# Fitting a nanobody to a DUF4258 protein

The target was a DUF4258 domain-containing protein from Ureaplasma diversum, and the sequence used may represent just one domain of it. The site spanned a helical stretch, several strands and the adjoining loops.

Target sequence: MSYYGIIKYKLTDHAISRLKQREPKFKDMSNIMISAHINQRLNNIRPAYTDTNGYLVYIDPYNHGYSFLINQDNIVITYTKRSINKGDFYAKRRW

Starting nanobody: QVQLQESGGGLVQAGGSLRLSCAASGNIFKIIEMGWYRQAPGKEREFVASIISGGGTDYADSVKGRFTISRDNAKNTVYLQMNSLKPEDTAVYYCAVLGTLISNPHVADIYWGQGTQVTVSS

Predicted structure:
């Protein structure tokens, strides 16, 4: 399928599970289809900031309340609801 | 490698409350996310609540407003306060920790507890 030609980010099983919990449409998709959709979201954006554990935080452009945590090897380790706190305002001034 | 010890389960009447605890120990380097999942007989394990190291929380829609997740970073312990319990909350509750090991600090993996039974009678 044409969507599988540009896969930069690898999703863990945990990240896929969290995506299915948050977006019902993913429950009817294969892991390969989910990976292609998420790579389409991520390939044209930059990380918003680096968290205290050193993981890159990418705000989901389709659901701004949620973020991907991605390591230095482009592995998506989880998908989580983003918490806004005062440290984020001072450190990054990004959203 | 990683030991997860759940406690606080038991039998409670509908409308009651329980507080679950899960302490993580072992050769943990980083804890990225802690959470609770549950499995009723004959059903798939389902997400209940999570908390990330920065304090952000997320909940399944079925428990929002009734359940509260919290953590004590000094003790590597996560809690689940369950209020207004219903018979449909009856399940084995599993603690889950997404983290890295000292032996391989660059690779995150998920670790599971053995589970604690919660039974809500009508």
């Amino acid at each position: 399928m044409s969507y599988y030609g540009i896969i930069k980010y690898k999703l863990t099983d945990h990240a896929i599970s969290r995506l299915k919990q948050r977006e019902p449409k993913f429950k009817d998709m294969s892991n390969i289809m989910i990976s292609a959709h998420i790579n389409q979201r991520l390939n044209n954006i930059r990380p918003a900031y680096t968290d205290t554990n050193g993981y890159l935080v990418y705000i989901d452009p389709y659901n701004h309340g949620y973020s991907f945590l991605i390591n230095q090897d482009n592995i998506v380790i989880t998908y989580t609801k983003r918490s806004i706190n005062k440290g984020d305002f001072y450190a990054k001034r990004r959203w | 490698q990683v030991q997860l010890q759940e406690s606080g389960g038991g039998l409670v009447q509908a409308g009651g409350s329980l507080r679950l605890s899960c302490a993580a120990s072992g050769n943990i380097f980083k804890i990225i996310e802690m959470g609770w999942y549950r499995q009723a007989p004959g059903k798939e394990r389902e997400f209940v609540a999570s908390i990330i190291s920065g304090g952000g929380t997320d909940y399944a829609d079925s428990v929002k407003g009734r359940f509260t997740i919290s953590r004590d970073n000094a003790k590597n312990t996560v809690y689940l306060q369950m209020n207004s319990l219903k018979p449909e909350d009856t399940a084995v509750y599993y603690c889950a920790v997404l983290g890295t090991l000292i032996s391989n600090p660059h690779v995150a993996d998920i670790y599971w507890g053995q589970g604690t039974q919660v039974t809500v009678s009508s």

Residues are numbered sequentially along each chain, without an antibody numbering scheme. All structures and binding outcomes here were computed, and none was measured.

On the target, the helical stretch presented H14, R18, Q21 and R22, while the strands offered Y55, Y66, I75, I77, T78, T80 and K81, among others. Each round applied several edits to the running best, which at first was the starting nanobody.

## CDR2 and its neighbours

Round 1 combined I31L, S53H and D58H, and was predicted to weaken binding greatly. In CDR2, the binder's D58 had formed salt bridges with target R18 and R22, hydrogen-bonded to Y66 and rested against K81. Binder S53 had hydrogen-bonded to target N53, which I31 in CDR1 only grazed. The variant could not be placed reliably on the target. Histidine lacks aspartate's negative charge, a plausible cause, although the other edits may have contributed.

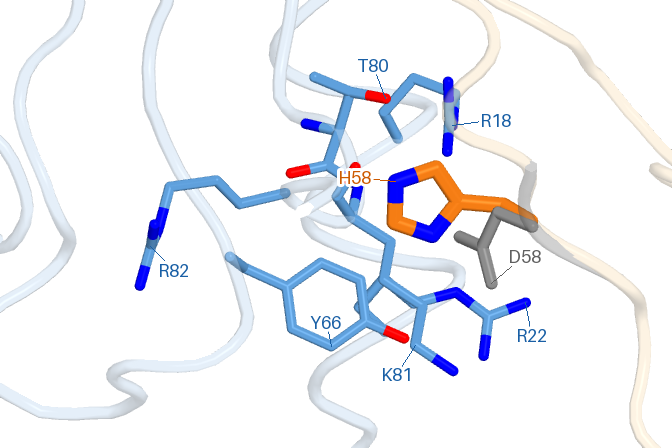
D58H laid onto the earlier pose near target R18, R22, Y66 and K81, with the old side chain gray, the new one orange and target residues blue. The close-ups each come from a single predicted structure, whose polar contacts are dashed; some don't hold up in repeat predictions, and the text doesn't count them.

Round 2 tried G56R in CDR2 and L98V in CDR3, and computed binding fell sharply. Binder G56 had lightly brushed target K81 and S83, while L98 lay against target H14 and T78. No dependable complex emerged. Arginine may have brought unwelcome bulk and positive charge beside the lysine, and the shorter valine may have fallen short of leucine's partners.

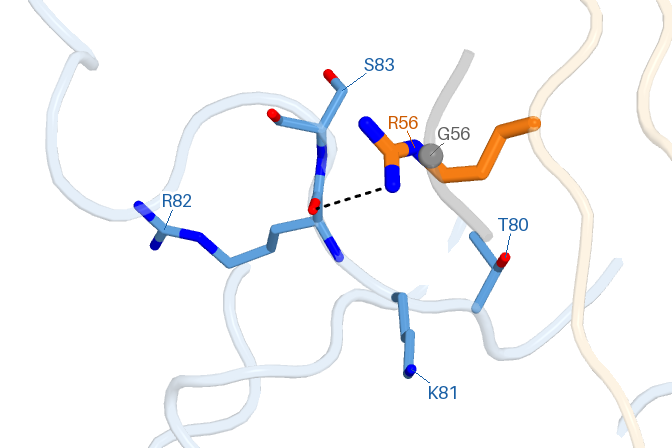
G56R beside target T80, K81, R82 and S83.

In round 3, E33L, T57E and A108W were strongly disfavored by the calculation. The binder's E33, in CDR1, had made a salt bridge with target R18 and hydrogen bonds to H14 and T78, none of which a leucine side chain can supply. Binder T57 and A108 had only skimmed target K81 and I77, respectively. The variant's position was uncertain, so the fit of the new glutamate and tryptophan remained unknown.

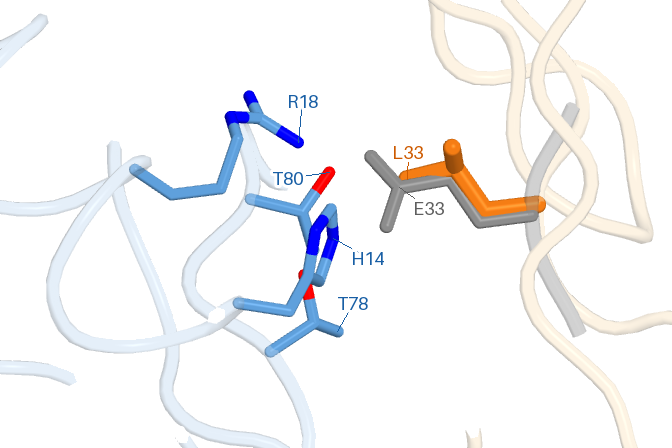
E33L overlaid on the earlier pose among target H14, R18, T78 and T80.

Round 4 introduced D58L, A108S and I110M, with a large drop in predicted binding and no trustworthy arrangement of the chains. Leucine put a hydrocarbon where binder D58 had met the target's arginines, which probably mattered. In CDR3, the edits also replaced an alanine at the fringe of target I77 and an isoleucine that leaned on target H14.

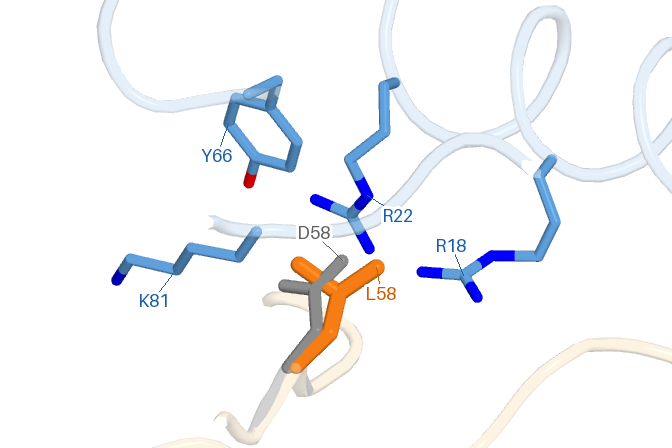
D58L superimposed on the earlier pose with target R18, R22, Y66 and K81.

Round 5 paired D58Q with H106Y, and computed binding again went far down. Binder H106, in CDR3, had made only glancing contact with target N71. Glutamine at position 58 could still form hydrogen bonds but carried no charge, and the variant found no convincing fit. Polarity alone may have been insufficient opposite target R18 and R22. The starting nanobody remained the running best.

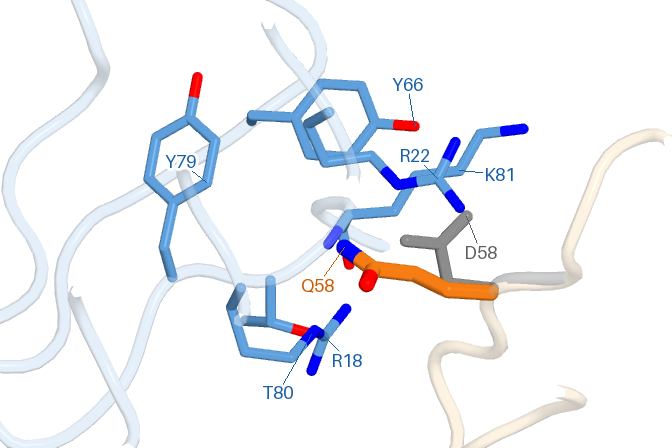
D58Q placed on the earlier pose near target R18, R22, Y66 and K81.

## CDR3 and the strand surface

Round 6 made H106N and A108Y, which were predicted to strengthen binding. Where the binder's alanine had scarcely reached target I77, Y108 lay across Y55, I75 and I77 and hydrogen-bonded to N71. Tyrosine suits such a surface, since its ring covers nonpolar side chains while its hydroxyl can meet a polar neighbour. Binder N106 held no lasting target contact, so Y108 was the likelier contributor, though it was not tested alone.

Elsewhere, binder K30 stopped resting against target N53, L98 lost touch with target T78, and framework K64 no longer sat near the like-charged target R22. Both edits entered the running best.

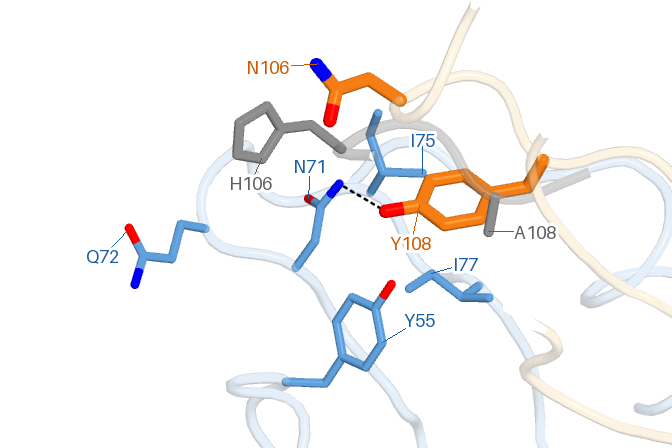
A108Y and H106N with target Y55, N71, I75 and I77.

Round 7 tested E33Y, S50Q and Y108F, and the calculation disfavored them heavily. Binder S50, in CDR2, had hydrogen-bonded to target R18, the arginine also held by E33. Both were replaced with larger, uncharged residues, while phenylalanine removed the hydroxyl available to target N71. With several polar contacts disturbed and no reliable complex, the value of that hydroxyl could not be separated out.

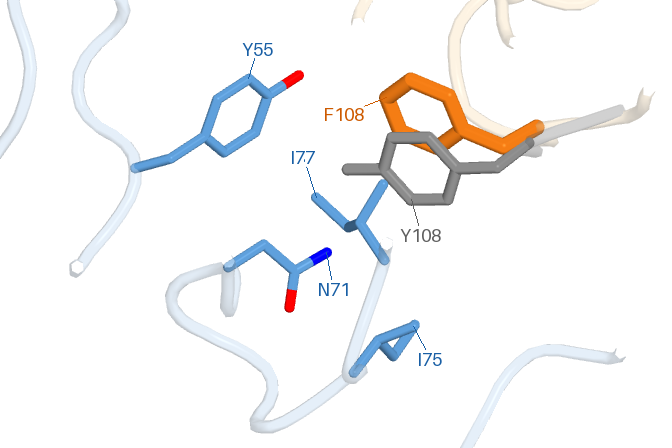
Y108F laid over the earlier pose beside target Y55, N71, I75 and I77.

## The rim of the site

In round 8, K30R, Y59V and I110E raised computed binding. In CDR1, binder K30 had hydrogen-bonded to the backbone of target N53, whereas R30 lay against N53 and Y55 and hydrogen-bonded to Y55. Arginine's long, flat-ended side chain is well suited to combining such contacts. Binder I110 had by then only grazed target H14, but E110 pressed against it and formed a hydrogen bond. In CDR2, V59 kept the hydrogen bond to target R22, which came from the binder's backbone. All three edits were carried forward.

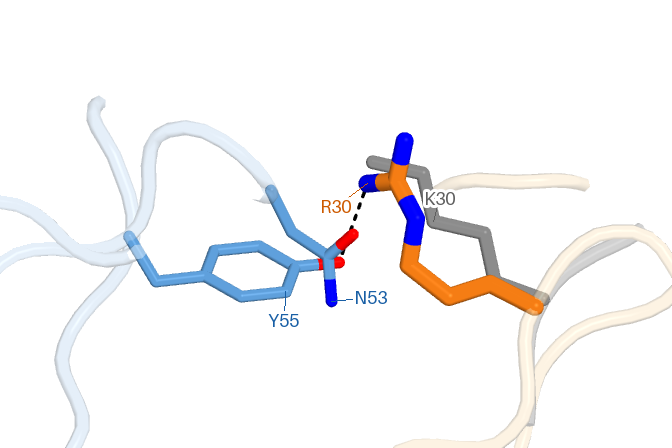
K30R next to target N53 and Y55.

Round 9 applied the reversions R30K and V59Y, and predicted binding weakened greatly. The binder's lysine made only faint contact with target N53 and Y55, and Y59 retained the backbone bond to target R22. Because E110 was still present, it could not by itself account for the previous gain. The contacts pointed toward R30, although an effect of V59 was not excluded. The round 8 design stayed the running best.

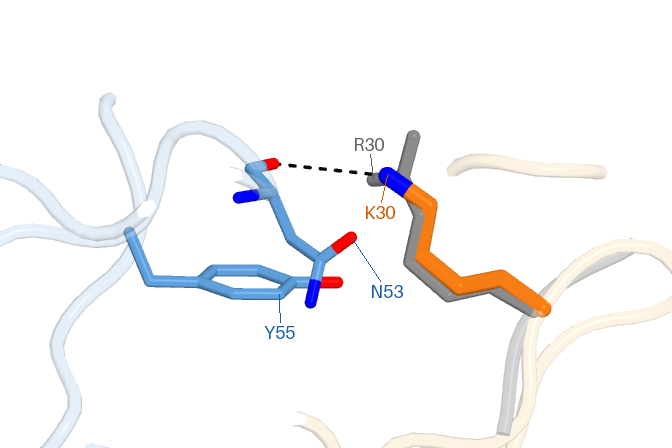
R30K beside target N53 and Y55.

## Facing the helical stretch

Round 10 brought E33L together with T57W, and computed binding dropped steeply. Leucine again removed the binder carboxylate that served target H14, R18 and T78, while tryptophan added bulk in CDR2 where threonine had just brushed target K81. No clear binding position was found. The echo of round 3 cast suspicion on E33L, but both rounds had also altered position 57.

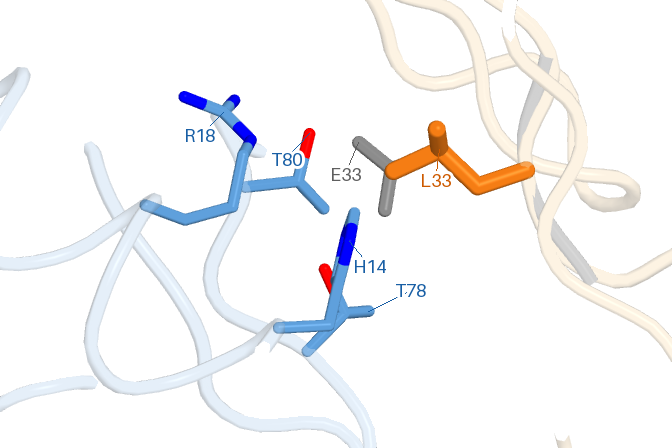
E33L set on the earlier pose with target H14, R18, T78 and T80.

The edits of round 11, E33Q and G54L, were strongly disfavored by the calculation, which produced no credible complex. Glutamine has nearly the shape of glutamate but cannot form a salt bridge with target R18, suggesting a need for charge. However, binder G54, a CDR2 residue in slight contact with target D88, may have provided room or flexibility that leucine took away.

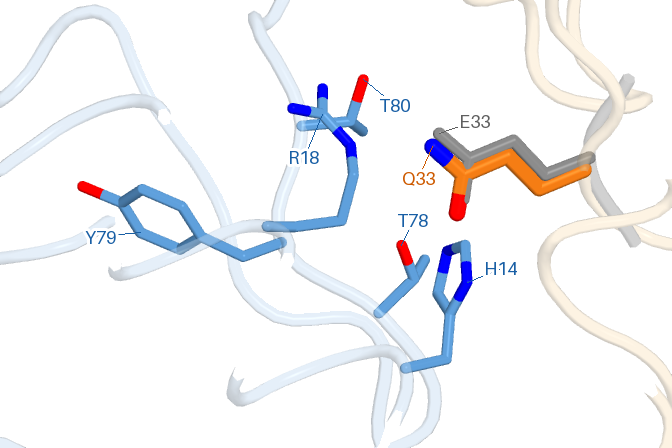
E33Q overlaid on the earlier pose near target H14, R18 and T78.

Round 12 combined E33I with D58E and was predicted to weaken binding severely. Isoleucine could not reproduce the polar contacts of binder E33. Glutamate preserved the charge at position 58 but lengthened the side chain that had fitted among target R18, R22, Y66 and K81. The variant had no secure placement, and since E33 was lost too, the round did not establish whether that extra length was tolerable.

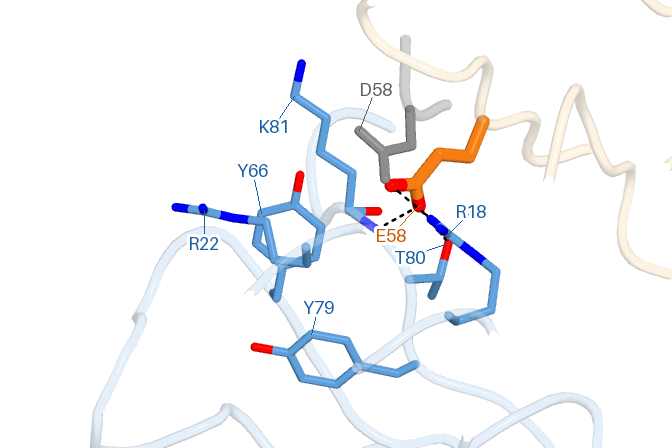
D58E among target R18, R22, Y66 and K81.

## CDR3 and the nonpolar contacts

Round 13 made I102P and N104R in CDR3, and the pair was favored by the calculation. Neither position touched the target consistently before or after, so direct contacts did not explain the result. Binder Y108 did regain contact with target Y55, which had lapsed since round 6. Proline restricts the backbone and might have helped position the loop, but this was conjecture. Both edits joined the running best.

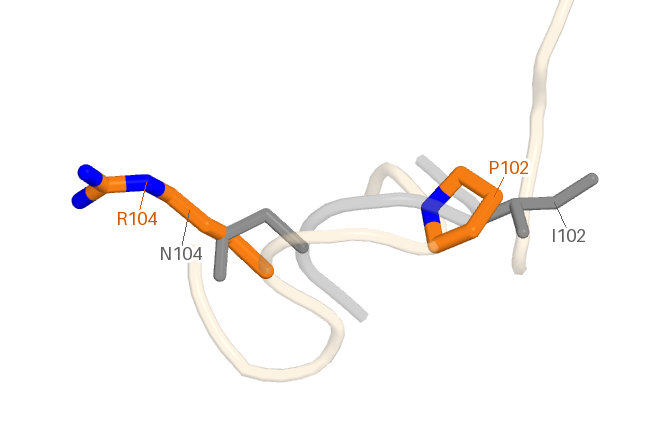
I102P and N104R, with no target residue close enough to be drawn.

With I32L and L98I in round 14, computed binding went down by a wide margin. Binder I32, in CDR1, had nestled against target Y55 and I77, and L98 against target H14. These edits preserved size and hydrophobicity while moving the branch point of each side chain, yet the complex could no longer be modelled with confidence. Shape probably mattered at one or both positions.

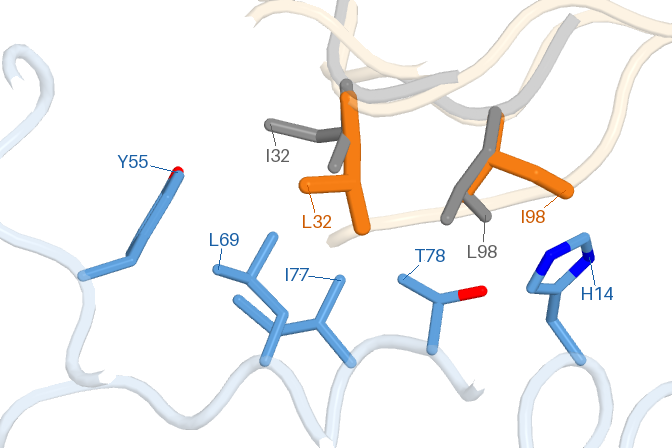
I32L and L98I superimposed on the earlier pose with target H14, Y55, I77 and T78.

Round 15 tried S53T, G56S and Y108D, which were predicted to weaken binding considerably and gave no well-defined complex. Binder Y108 had been covering target T12, Y55, I75 and I77 and bonding to N71. A short, charged aspartate would be a poor cover for that largely nonpolar patch. The CDR2 edits also added bulk at the hydrogen bond to target N53 and beside target S83.

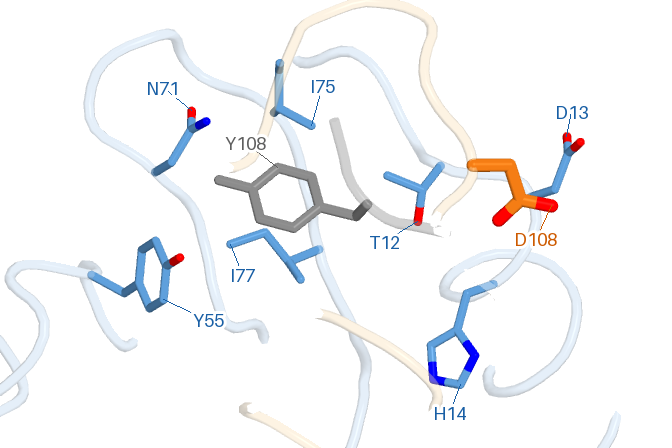
Y108D placed on the earlier pose near target T12, Y55, N71, I75 and I77.

## Around the target's N53 and Y55

Round 16 introduced R30Q, S53N and Y108N, and computed binding fell a long way. The binder's R30 and Y108 had both touched target Y55, and R30 and S53 had both touched target N53. All three replacements could form hydrogen bonds, but no stable placement was predicted. The amides presumably lacked the reach and flat surfaces of arginine and tyrosine, or fitted less well than the small serine.

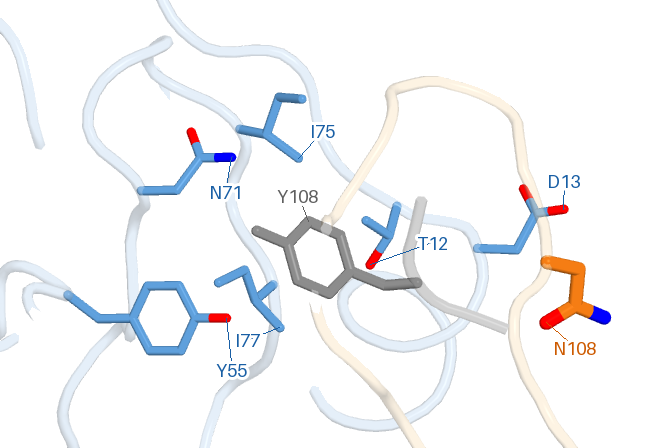
Y108N laid onto the earlier pose beside target T12, Y55, N71, I75 and I77.

In round 17, R30S, S50D and V59A were heavily disfavored by the calculation. Binder D50 formed salt bridges with target R18 and R22, where serine had hydrogen-bonded to R18, and binder N106 gained a hydrogen bond to target D73. However, S30 hardly reached target Y55, A59 lost the backbone bond to target R22, and the binder's framework D61 lost its salt bridge to that arginine. The new contacts apparently did not make up for the lost ones.

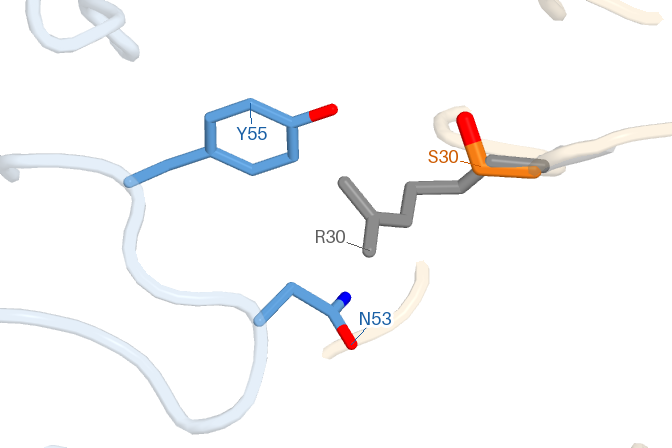
R30S next to target N53 and Y55.

## What the target wants

The best design overall came from round 13 and carried K30R, Y59V, I102P, N104R, H106N, A108Y and I110E. Its predicted binding was far stronger than that of the starting nanobody, and its interface was modelled with confidence.

Final nanobody: QVQLQESGGGLVQAGGSLRLSCAASGNIFRIIEMGWYRQAPGKEREFVASIISGGGTDVADSVKGRFTISRDNAKNTVYLQMNSLKPEDTAVYYCAVLGTLPSRPNVYDEYWGQGTQVTVSS

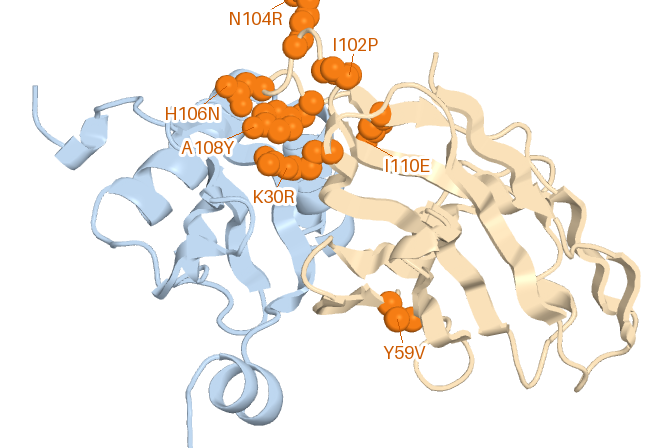
The whole final complex, with the target pale blue, the binder pale orange and side chains that differ from the start as orange spheres.

Opposite the target's helical stretch, the predictions favored acidic binder residues: E33 for H14 and R18, D58 for R18 and R22, D61 for R22, and E110 for H14. Binder S50 added a hydrogen bond to target R18, while F47 rested against R18 and Q21. Every variant that replaced E33 or D58 had much weaker predicted binding, though each carried other edits as well.

On the strands and nearby loop, the predictions favored broad side chains that combine surface contact with hydrogen bonding. Binder Y108 covered the patch around target I75 and I77 and reached N71, and R30 engaged target N53 and Y55. Binder I32, I52 and L98 supplied nonpolar contact with target Y55 and I77, T80, and H14, respectively, and S53 bonded to target N53.

Since edits always came in groups, these preferences remain inferences. The calculations argued against neutralizing binder positions 33 and 58, shortening the side chains at 30 and 108, enlarging the small CDR2 residues at 53, 54 and 56, and treating leucine and isoleucine as interchangeable at 32 and 98.